# Reading a Nudix hydrolase binder one edit at a time

The target is a Nudix hydrolase domain-containing protein from the Parcubacteria group, and the binder is a 70-residue minibinder. Nudix hydrolases typically cleave nucleoside diphosphates linked to another group.

Target sequence: MDNRSLNMKILNKKIVYKGRYLKVIKKEFLTKTGKKRFWEYVKRKNAVVIFPLTKKKEVILERIYRLPIDSFDVELPAGLLDKKGETPREAAKRELLEETGYFAKKLILVFKKPLDPAVLSNELFCFFAPDVELKRKAKTEDTEEIEVLKVPLKKLVDFLLRPPKNTKVDIKILSFLPILKNKKLI

Starting binder sequence: MKGYEFSMARDPDSLSIAFRTPDGVEYTIVVPASRDAEAELYRRFRRVLRDAGYPDDEILAVFRAQLRKV

Folding the sequences together gives this model.
């Protein structure tokens, strides 16, 4: 579909909520038939996500409590691109080390994609990190309780489909697998 | 706890416990060093193992055994 075939005209966009950590934006537009409609979304910085694999073929994950869903969640190490002058590659290396204690000598950008474009304005820089090594203890904020997991790659899908009790699983972990296999990185 | 492997480490700025389940998944929990570090580490360790179905007396016994090693 040609992008110039859009049948809506943007009228304005305004901040309808400005919190300490997020902004909600309302875009108003005119439909092809002249009706005034709007779409609400969260403006959010881009982020990095890291799929870290040890030499023993174990994936480094985090189990962290997530207030928005009132549950523990198993996730890949990740962080916002919120430091001036820091590249996505630098942020990925730093976030992995800080959150898990693992160091990546090599980071491969495997894809950059929208996270949830119906609601969020941001994209993710998705890295693969082979041969990560434990170099120091993880550091976390006082408000975070993170368990660092090592999950054998061969058991990853089974673990994600049948997680521990009181634990949900972030969908992004599974999204890496077909791409990494296609690129012959796993 | 049959098939589990445990290890604990006391460092100048942290206390940590790692354990590997019979199906090969390893958990690591790290808390900052403080007078409350042992209690906080136990609270988090217990939470995971209670969710796995183990009784409190068994969880506490394992934790105390690891604590004596460090």
């Amino acid at each position: 579909m040609d992008n110039r075939s859009l049948n809506m005209k943007i009228l304005n966009k305004k901040i309808v909520y400005k919190g300490r950590y997020l902004k909600v934006i309302k875009k108003e537009f005119l439909t092809k038939t002249g009706k005034k409609r709007f779409w609400e979304y969260v403006k959010r910085k881009n982020a990095v996500v890291i799929f870290p694999l040890t030499k023993k073929k174990e994936v480094i994950l985090e189990r962290i409590y997530r207030l928005p869903i009132d549950s523990f969640d198993v996730e890949l190490p990740a962080g916002l691109l919120d430091k001036k002058g820091e590249t996505p590659r630098e942020a990925a290396k730093r976030e992995l080390l800080e959150e898990t204690g693992y160091f990546a000598k090599k980071l491969i950008l495997v894809f950059k994609k929208p996270l949830d474009p119906a609601v969020l304005s941001n994209e993710l820089f998705c890295f693969f990190a082979p041969d990560v090594e434990l170099k120091r203890k993880a550091k976390t904020e006082d408000t975070e309780e993170i368990e660092v997991l090592k999950v054998p790659l061969k058991k990853l899908v089974d673990f994600l489909l049948r997680p521990p009790k009181n634990t949900k699983v972030d969908i992004k972990i599974l999204s890496f697998l077909p791409i990494l296999k296609n690129k012959k990185l796993i | 706890m049959k098939g589990y492997e445990f290890s604990m480490a006391r460092d100048p700025d942290s206390l940590s416990i790692a354990f590997r389940t019979p199906d090969g998944v390893e958990y690591t929990i790290v808390v900052p060093a403080s007078r409350d570090a042992e209690a906080e580490l136990y609270r988090r360790f217990r939470r995971v193992l209670r969710d796995a179905g183990y009784p409190d007396d068994e969880i506490l016994a394992v934790f105390r055994a690891q604590l004596r090693k460090v």

Structures and effects alike come from a structure prediction model's view of the interface; no experiment has confirmed them.

## Where the binder sits

The binder's third strand runs along a target strand spanning Glu147 to Pro152. Binder Glu26 and Thr28 pair with it backbone to backbone, at Lys150 and Val148. Between and beside them, Val25 rests against the target's Val151 and Phe159, and Tyr27 against Leu149.

The binder's first helix covers a charged patch. Its Arg43, Arg44 and Arg47 face the target's Glu145 and Glu147, while Asp51 pairs with the target's Arg63. On the second strand, binder Arg20 forms a salt bridge with the target's Glu58.

Each trial edits the template, meaning the best design so far, and a design that does better replaces it.

## The pairing strand and the first helix

What happens when aspartate 13 to glutamine, valine 25 to tryptophan and threonine 28 to lysine are combined? The trio is predicted to diminish binding greatly, so the template stays. The model no longer places the binder with confidence, leaving no new contacts to read. In the template, Val25 touches the target's Val151 and Phe159, Thr28 pairs with Val148, and Asp13 has no steady contact. Tryptophan's much greater bulk at position 25 may be part of the problem, but the edits are not separated.

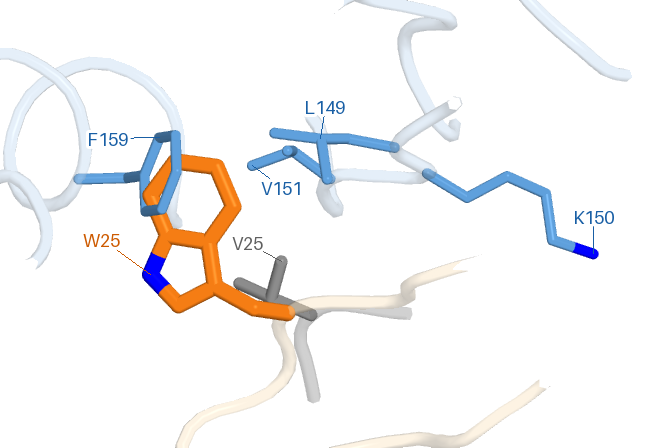
Valine 25 to tryptophan, laid onto the earlier design's pose, with the old side chain gray, the new one orange and the target's Leu149, Lys150, Val151 and Phe159 blue. Here and below, any dashes link polar atoms that lie close in one sampled model; the discussion ignores those that don't recur across predictions.

How does the template respond to aspartate 13 to glutamate, tyrosine 27 to phenylalanine and aspartate 51 to serine? Binding is predicted to diminish, again by a large margin, and the template is kept. Phe27 still lies against the target's Leu149, and residue 13 remains without a steady contact. The visible change is on the helix: Ser51 hydrogen-bonds to the target's Arg63 and to Lys165, but the salt bridge to Arg63 and the contacts with Asn166 are gone. Serine's lack of charge probably makes it a weaker partner for that arginine.

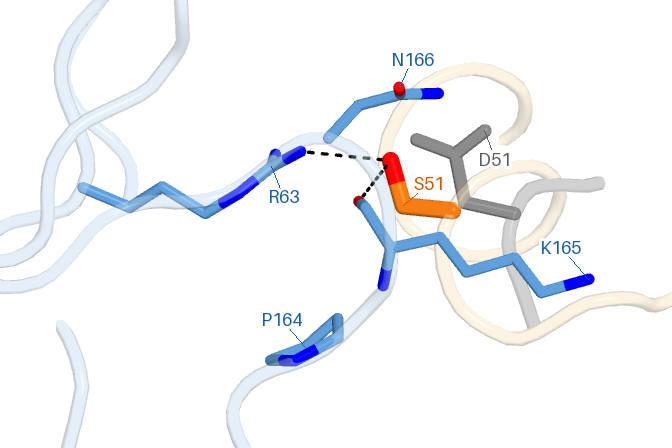
Aspartate 51 to serine, near the target's Arg63, Pro164, Lys165 and Asn166.

Can the interface take tyrosine 27 to isoleucine alongside arginine 47 to tyrosine? This pair is predicted to diminish binding strongly, and the template carries on unchanged. No reliable placement survives. Before the edits, binder Tyr27 covers the target's Leu149, while Arg47 lies against Phe72 and forms salt bridges with Glu145 and Glu147. Tyrosine at 47 carries no positive charge to offer those glutamates, a likely though unproven part of the loss.

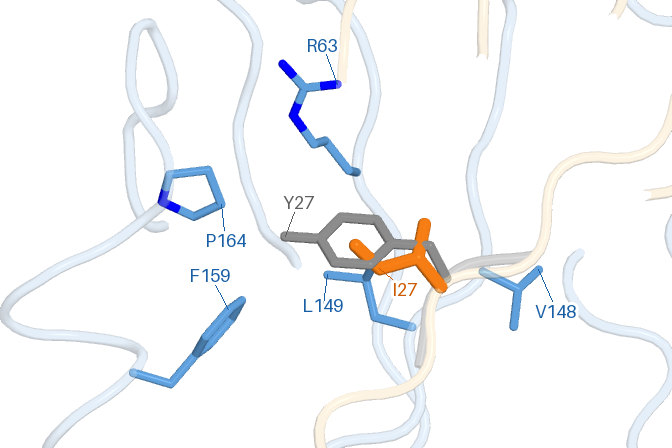
Tyrosine 27 to isoleucine, with the target's Arg63, Val148, Leu149, Phe159 and Pro164.

What do threonine 28 to glutamate, arginine 47 to alanine and valine 48 to threonine do together? They are predicted to diminish binding by a wide margin, so none is carried forward. The model loses confidence in the pose once more. The template's Thr28 pairs with the target's Val148, and its Val48 rests on Glu147. Alanine 47 is both short and uncharged, so it cannot replace arginine's salt bridges to the target's glutamates; that may contribute, though the other edits could matter too.

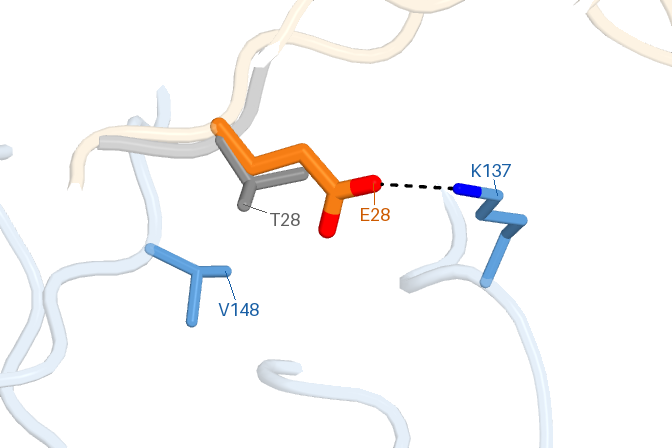
Threonine 28 to glutamate, beside the target's Lys137 and Val148.

## Side chains along the pairing strand

What if the strand changes at three neighboring positions, with glutamate 26 to tyrosine, tyrosine 27 to tryptophan and threonine 28 to glutamate? The model predicts diminished binding, and the template remains. Yet contacts increase in places: Trp27 reaches the target's Arg63, Glu147, Leu149 and Pro164, and Glu28 forms a salt bridge with Lys137. Backbone pairing persists at 26 and 28. What disappears is the salt bridge between binder Glu26 and the target's Lys150, since tyrosine has no negative charge to supply. That loss may outweigh the additions.

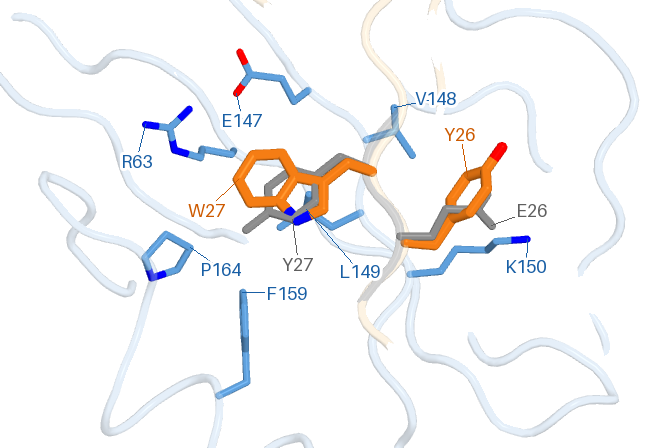
Tyrosine 27 to tryptophan and glutamate 26 to tyrosine, with target residues including Arg63, Glu147, Leu149, Lys150 and Pro164.

Do arginine 20 to histidine and valine 25 to leucine suit the site? Together they are predicted to diminish binding greatly, and the template holds its place. The pose is not dependable, so only the old contacts can be discussed: binder Arg20 with the target's Glu58, and Val25 with Val151 and Phe159. Histidine is often uncharged near neutral pH, which could weaken the pairing with Glu58. Leucine stays hydrophobic but is larger than valine, and its separate effect is unknown.

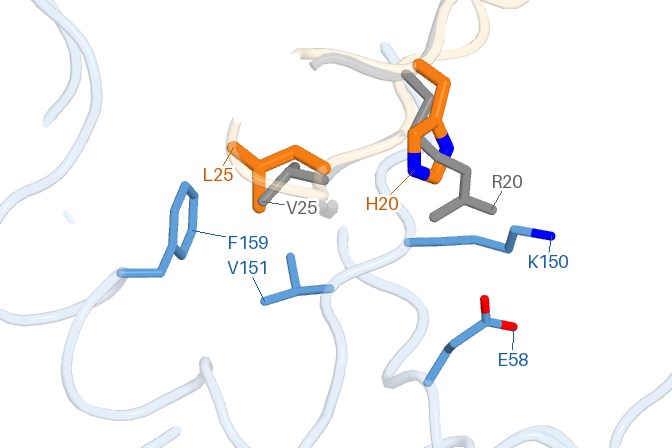
Valine 25 to leucine and arginine 20 to histidine, near the target's Glu58, Lys150, Val151 and Phe159.

## The start of the helix and the first strand

What follows from glutamate 38 to aspartate, glutamate 40 to aspartate and tyrosine 54 to glutamine? The set is predicted to boost binding, and all three edits enter the new template. Positions 38 and 54 have no steady target contact before or after. Glu40 had sat close to the target's Glu145, a like charge; the shorter Asp40 no longer does, so reduced repulsion is a plausible contributor. Binder Asp51 also resettles, touching the target's Arg63 and pairing by backbone with Lys165 while losing some contact with Asn166.

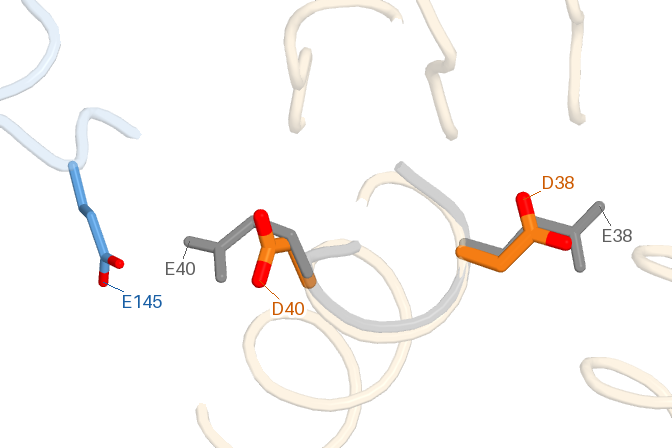
Glutamate 40 to aspartate and glutamate 38 to aspartate, with the target's Glu145.

Does anything change with serine 7 to alanine, methionine 8 to isoleucine and glutamine 66 to glutamate? Yes: binding is predicted to get another boost, and the trio joins the template. Residues 7 and 8 lie on the binder's first strand and 66 on its second helix. None has a steady contact with the target in either version, so the interface does not explain the gain, nor does the trial show which edit matters.

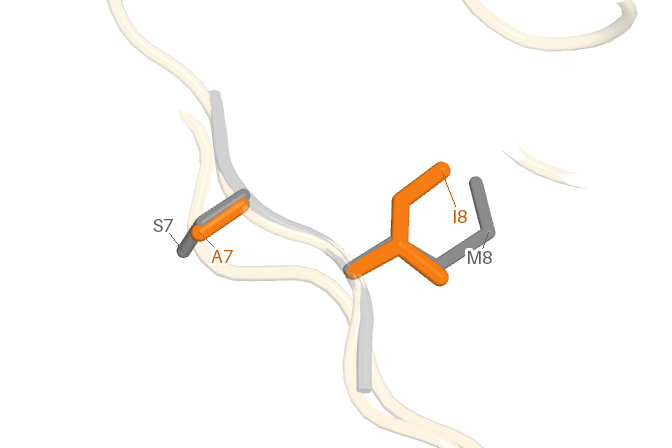
Serine 7 to alanine and methionine 8 to isoleucine, with no target residue close enough to be drawn.

## The turn at Lys155 and the helix contacts

What happens at the turn with aspartate 23 to isoleucine and glycine 24 to tryptophan? Binding is predicted to diminish sharply, and the template stays put. Trp24 gains contact with the target's Pro152 and Lys155, where glycine made only light contact. Meanwhile, the hydrogen bond from residue 23's backbone to Lys155 is lost, and Ile23 only grazes that lysine. The added aromatic surface apparently does not make up for this, although the two edits cannot be judged apart.

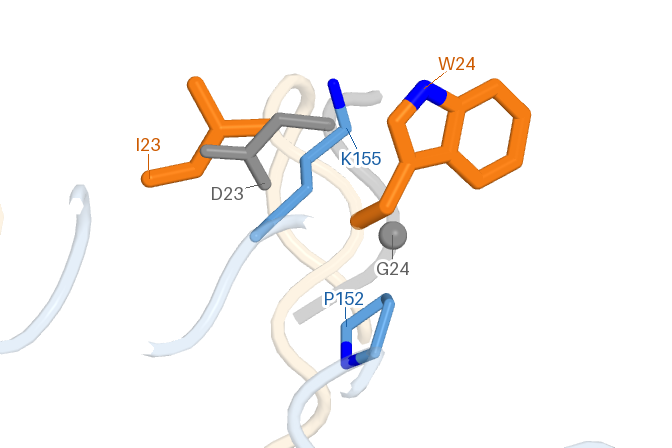
Glycine 24 to tryptophan and aspartate 23 to isoleucine, beside the target's Pro152 and Lys155.

How do alanine 9 to leucine, arginine 44 to isoleucine and aspartate 51 to serine fare as a set? They are predicted to diminish binding by a large amount, and the template is retained. The complex has no trustworthy pose. Ala9 had only slight contact with the target's Lys137, but Arg44 lay against Glu145 and hydrogen-bonded to Ile146's backbone, and Asp51 paired with Arg63. Removing two charges that face opposite charges on the target is a reasonable suspect.

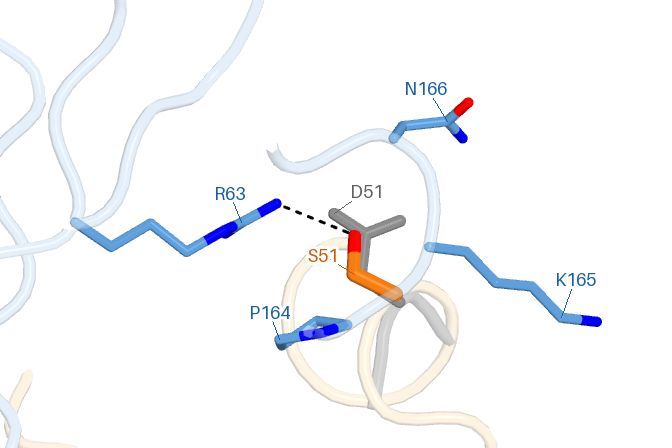
Aspartate 51 to serine, with the target's Arg63, Pro164, Lys165 and Asn166.

Is a positive charge at 44 sufficient when arginine 44 to lysine comes with arginine 50 to methionine and alanine 52 to glutamine? The combination is predicted to diminish binding heavily, so the template does not move. Lys44 forms a salt bridge with the target's Glu145, but arginine's packing there and its hydrogen bond to Ile146's backbone are gone. Residues 50 and 52 keep their faint contacts with the target's Lys165 and Pro164. Charge alone may therefore not replace arginine's larger, multi-contact side chain.

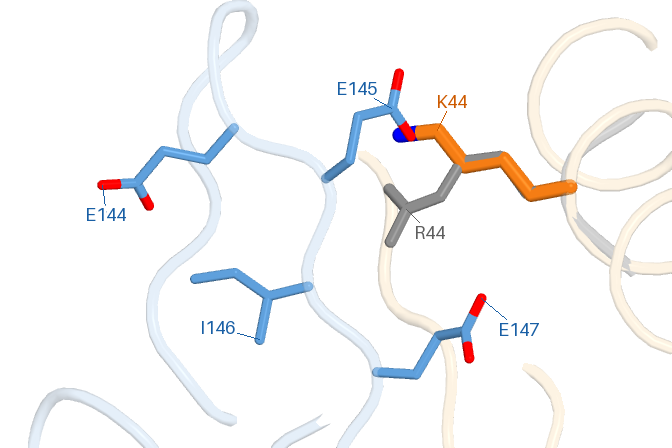
Arginine 44 to lysine, near the target's Glu144, Glu145, Ile146 and Glu147.

## Position 28 and the binder's own helices

What does threonine 28 to glutamate do when paired with arginine 50 to aspartate? The outcome is a predicted drop in binding, clear but not among the largest, and the template continues. Glu28 keeps the backbone pairing with the target's Val148, and Asp50, like Arg50, only brushes Lys165. These contacts do not explain the decline.

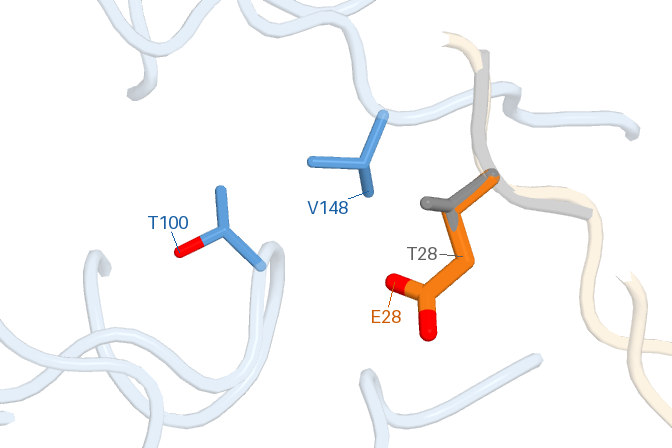
Threonine 28 to glutamate, with the target's Thr100 and Val148.

And leucine 49 to valine with aspartate 56 to glutamate, one on each binder helix? This pair is predicted to boost binding and becomes part of the template. Neither position has a steady target contact before or after. The reason is not visible at the interface, and the credit cannot be divided.

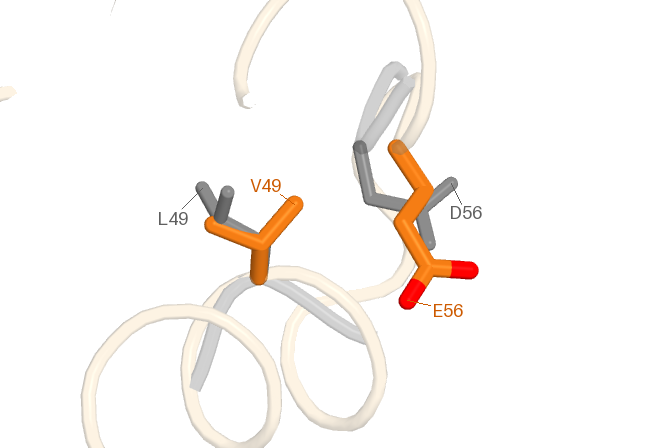
Leucine 49 to valine and aspartate 56 to glutamate, with no target residue close enough to be drawn.

## The second strand and the turn

Can hydrophobic side chains serve here, through arginine 20 to isoleucine and glycine 24 to isoleucine? Binding is predicted to diminish, and the template is unchanged. Ile24 gains contact with the target's Pro152, and binder Tyr27 now also meets Pro164. Against that, residue 20 loses its salt bridge with the target's Glu58. An uncharged isoleucine cannot restore it, which may account for some of the decline.

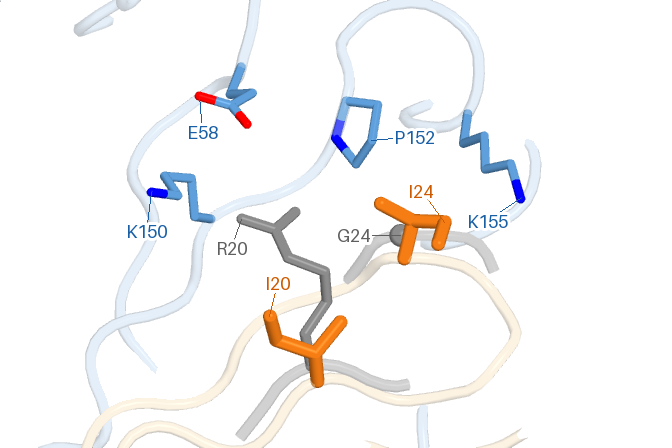
Glycine 24 to isoleucine and arginine 20 to isoleucine, near the target's Glu58, Lys150, Pro152 and Lys155.

What do serine 16 to aspartate and aspartate 23 to tyrosine add? Predicted binding is essentially unchanged, so the template is not replaced. Asp16 forms a salt bridge with the target's Lys137, which Ser16 hardly reached. Tyr23 keeps the backbone hydrogen bond to Lys155 and lies against it as well. More contacts appear, but no predicted advantage follows; the contacts do not say why.

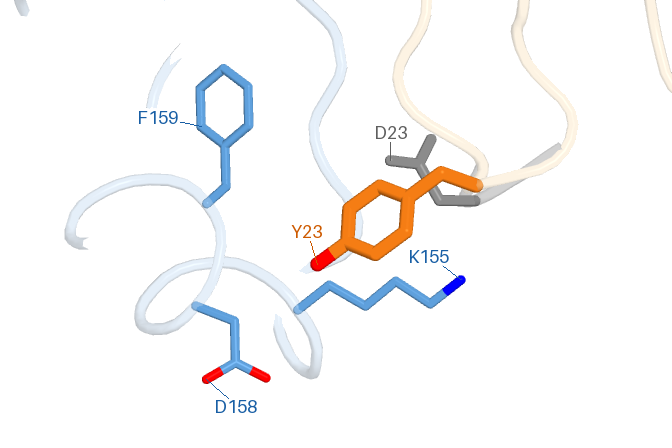
Aspartate 23 to tyrosine, with the target's Lys155, Asp158 and Phe159.

## The arginines facing the glutamates

What if the charge is reversed, with arginine 44 to glutamate and arginine 47 to glutamate? The double edit is predicted to diminish binding greatly, and the template stands. The model gives no reliable placement. In the template, both arginines engage the target's Glu145, with Arg44 also bonding to Ile146's backbone and Arg47 touching Phe72. Negative side chains facing a negative patch would be expected to repel it.

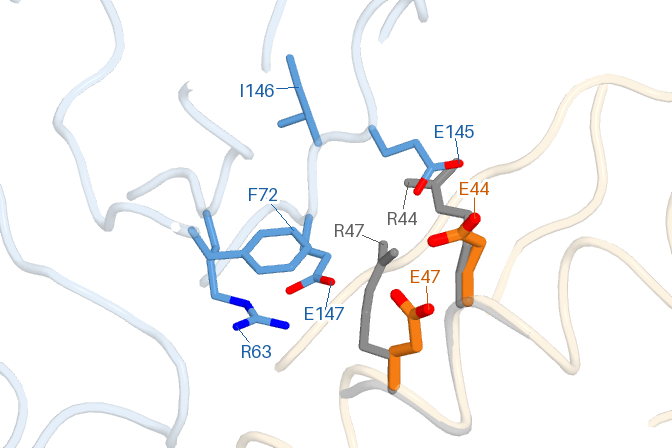
Arginine 44 to glutamate and arginine 47 to glutamate, laid onto the earlier design's pose, near the target's Arg63, Phe72, Glu145, Ile146 and Glu147.

## The final design

The best design is the template that includes valine 49 and glutamate 56, together with the earlier edits at 7, 8, 38, 40, 54 and 66. Its binding is predicted to be far better than the starting design's.

Final binder sequence: MKGYEFAIARDPDSLSIAFRTPDGVEYTIVVPASRDADADLYRRFRRVVRDAGQPEDEILAVFRAELRKV

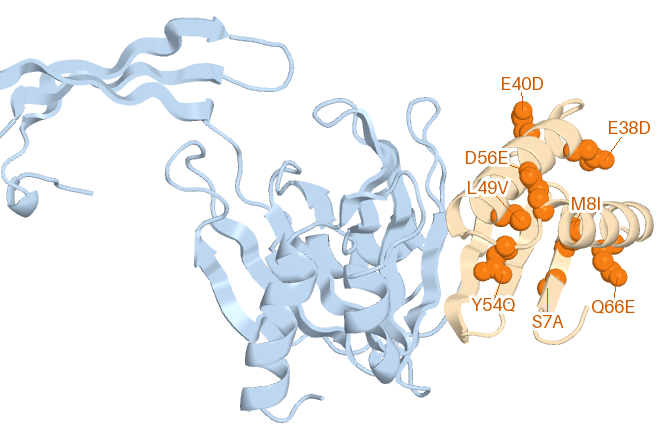
The whole final complex, with the target pale blue, the binder pale orange and side chains that differ from the start shown as orange spheres.

Its main contacts are largely those of the start. One addition is a salt bridge between binder Asp11, which was never edited, and the target's Lys137.

## What this target wants from a binder

The predictions favor a strand that pairs with the target's Val148 and Lys150, flanked by charges that match the target's own. At position 25 they favor compact, hydrophobic valine; tryptophan and leucine both appear in much weaker designs, though always with other edits. Glutamate 26 suits Lys150, and tyrosine 27 suits Leu149. No replacement at 27 helps, but none is tested alone. Threonine 28 is also best left in place: glutamate never accompanies a gain, even when the backbone pairing survives.

On the helix, the predictions favor arginine at 44 and 47, facing Glu145, and aspartate at 51, facing Arg63. Lysine at 44 keeps the charge but not the full set of contacts. Arginine 20 is favored opposite Glu58. At the turn, keeping residue 23's backbone hydrogen bond to Lys155 looks more useful than adding bulk at glycine 24.

What to avoid is negative charge facing Glu145 and Glu147, or neutral side chains where a salt bridge is already in place. New contacts are not a gain in themselves. Every predicted improvement comes from edits at positions with little or no direct hold on the target, so the predictions favor preserving the contact face and exploring the rest of the binder, even where the reason for a gain remains unclear.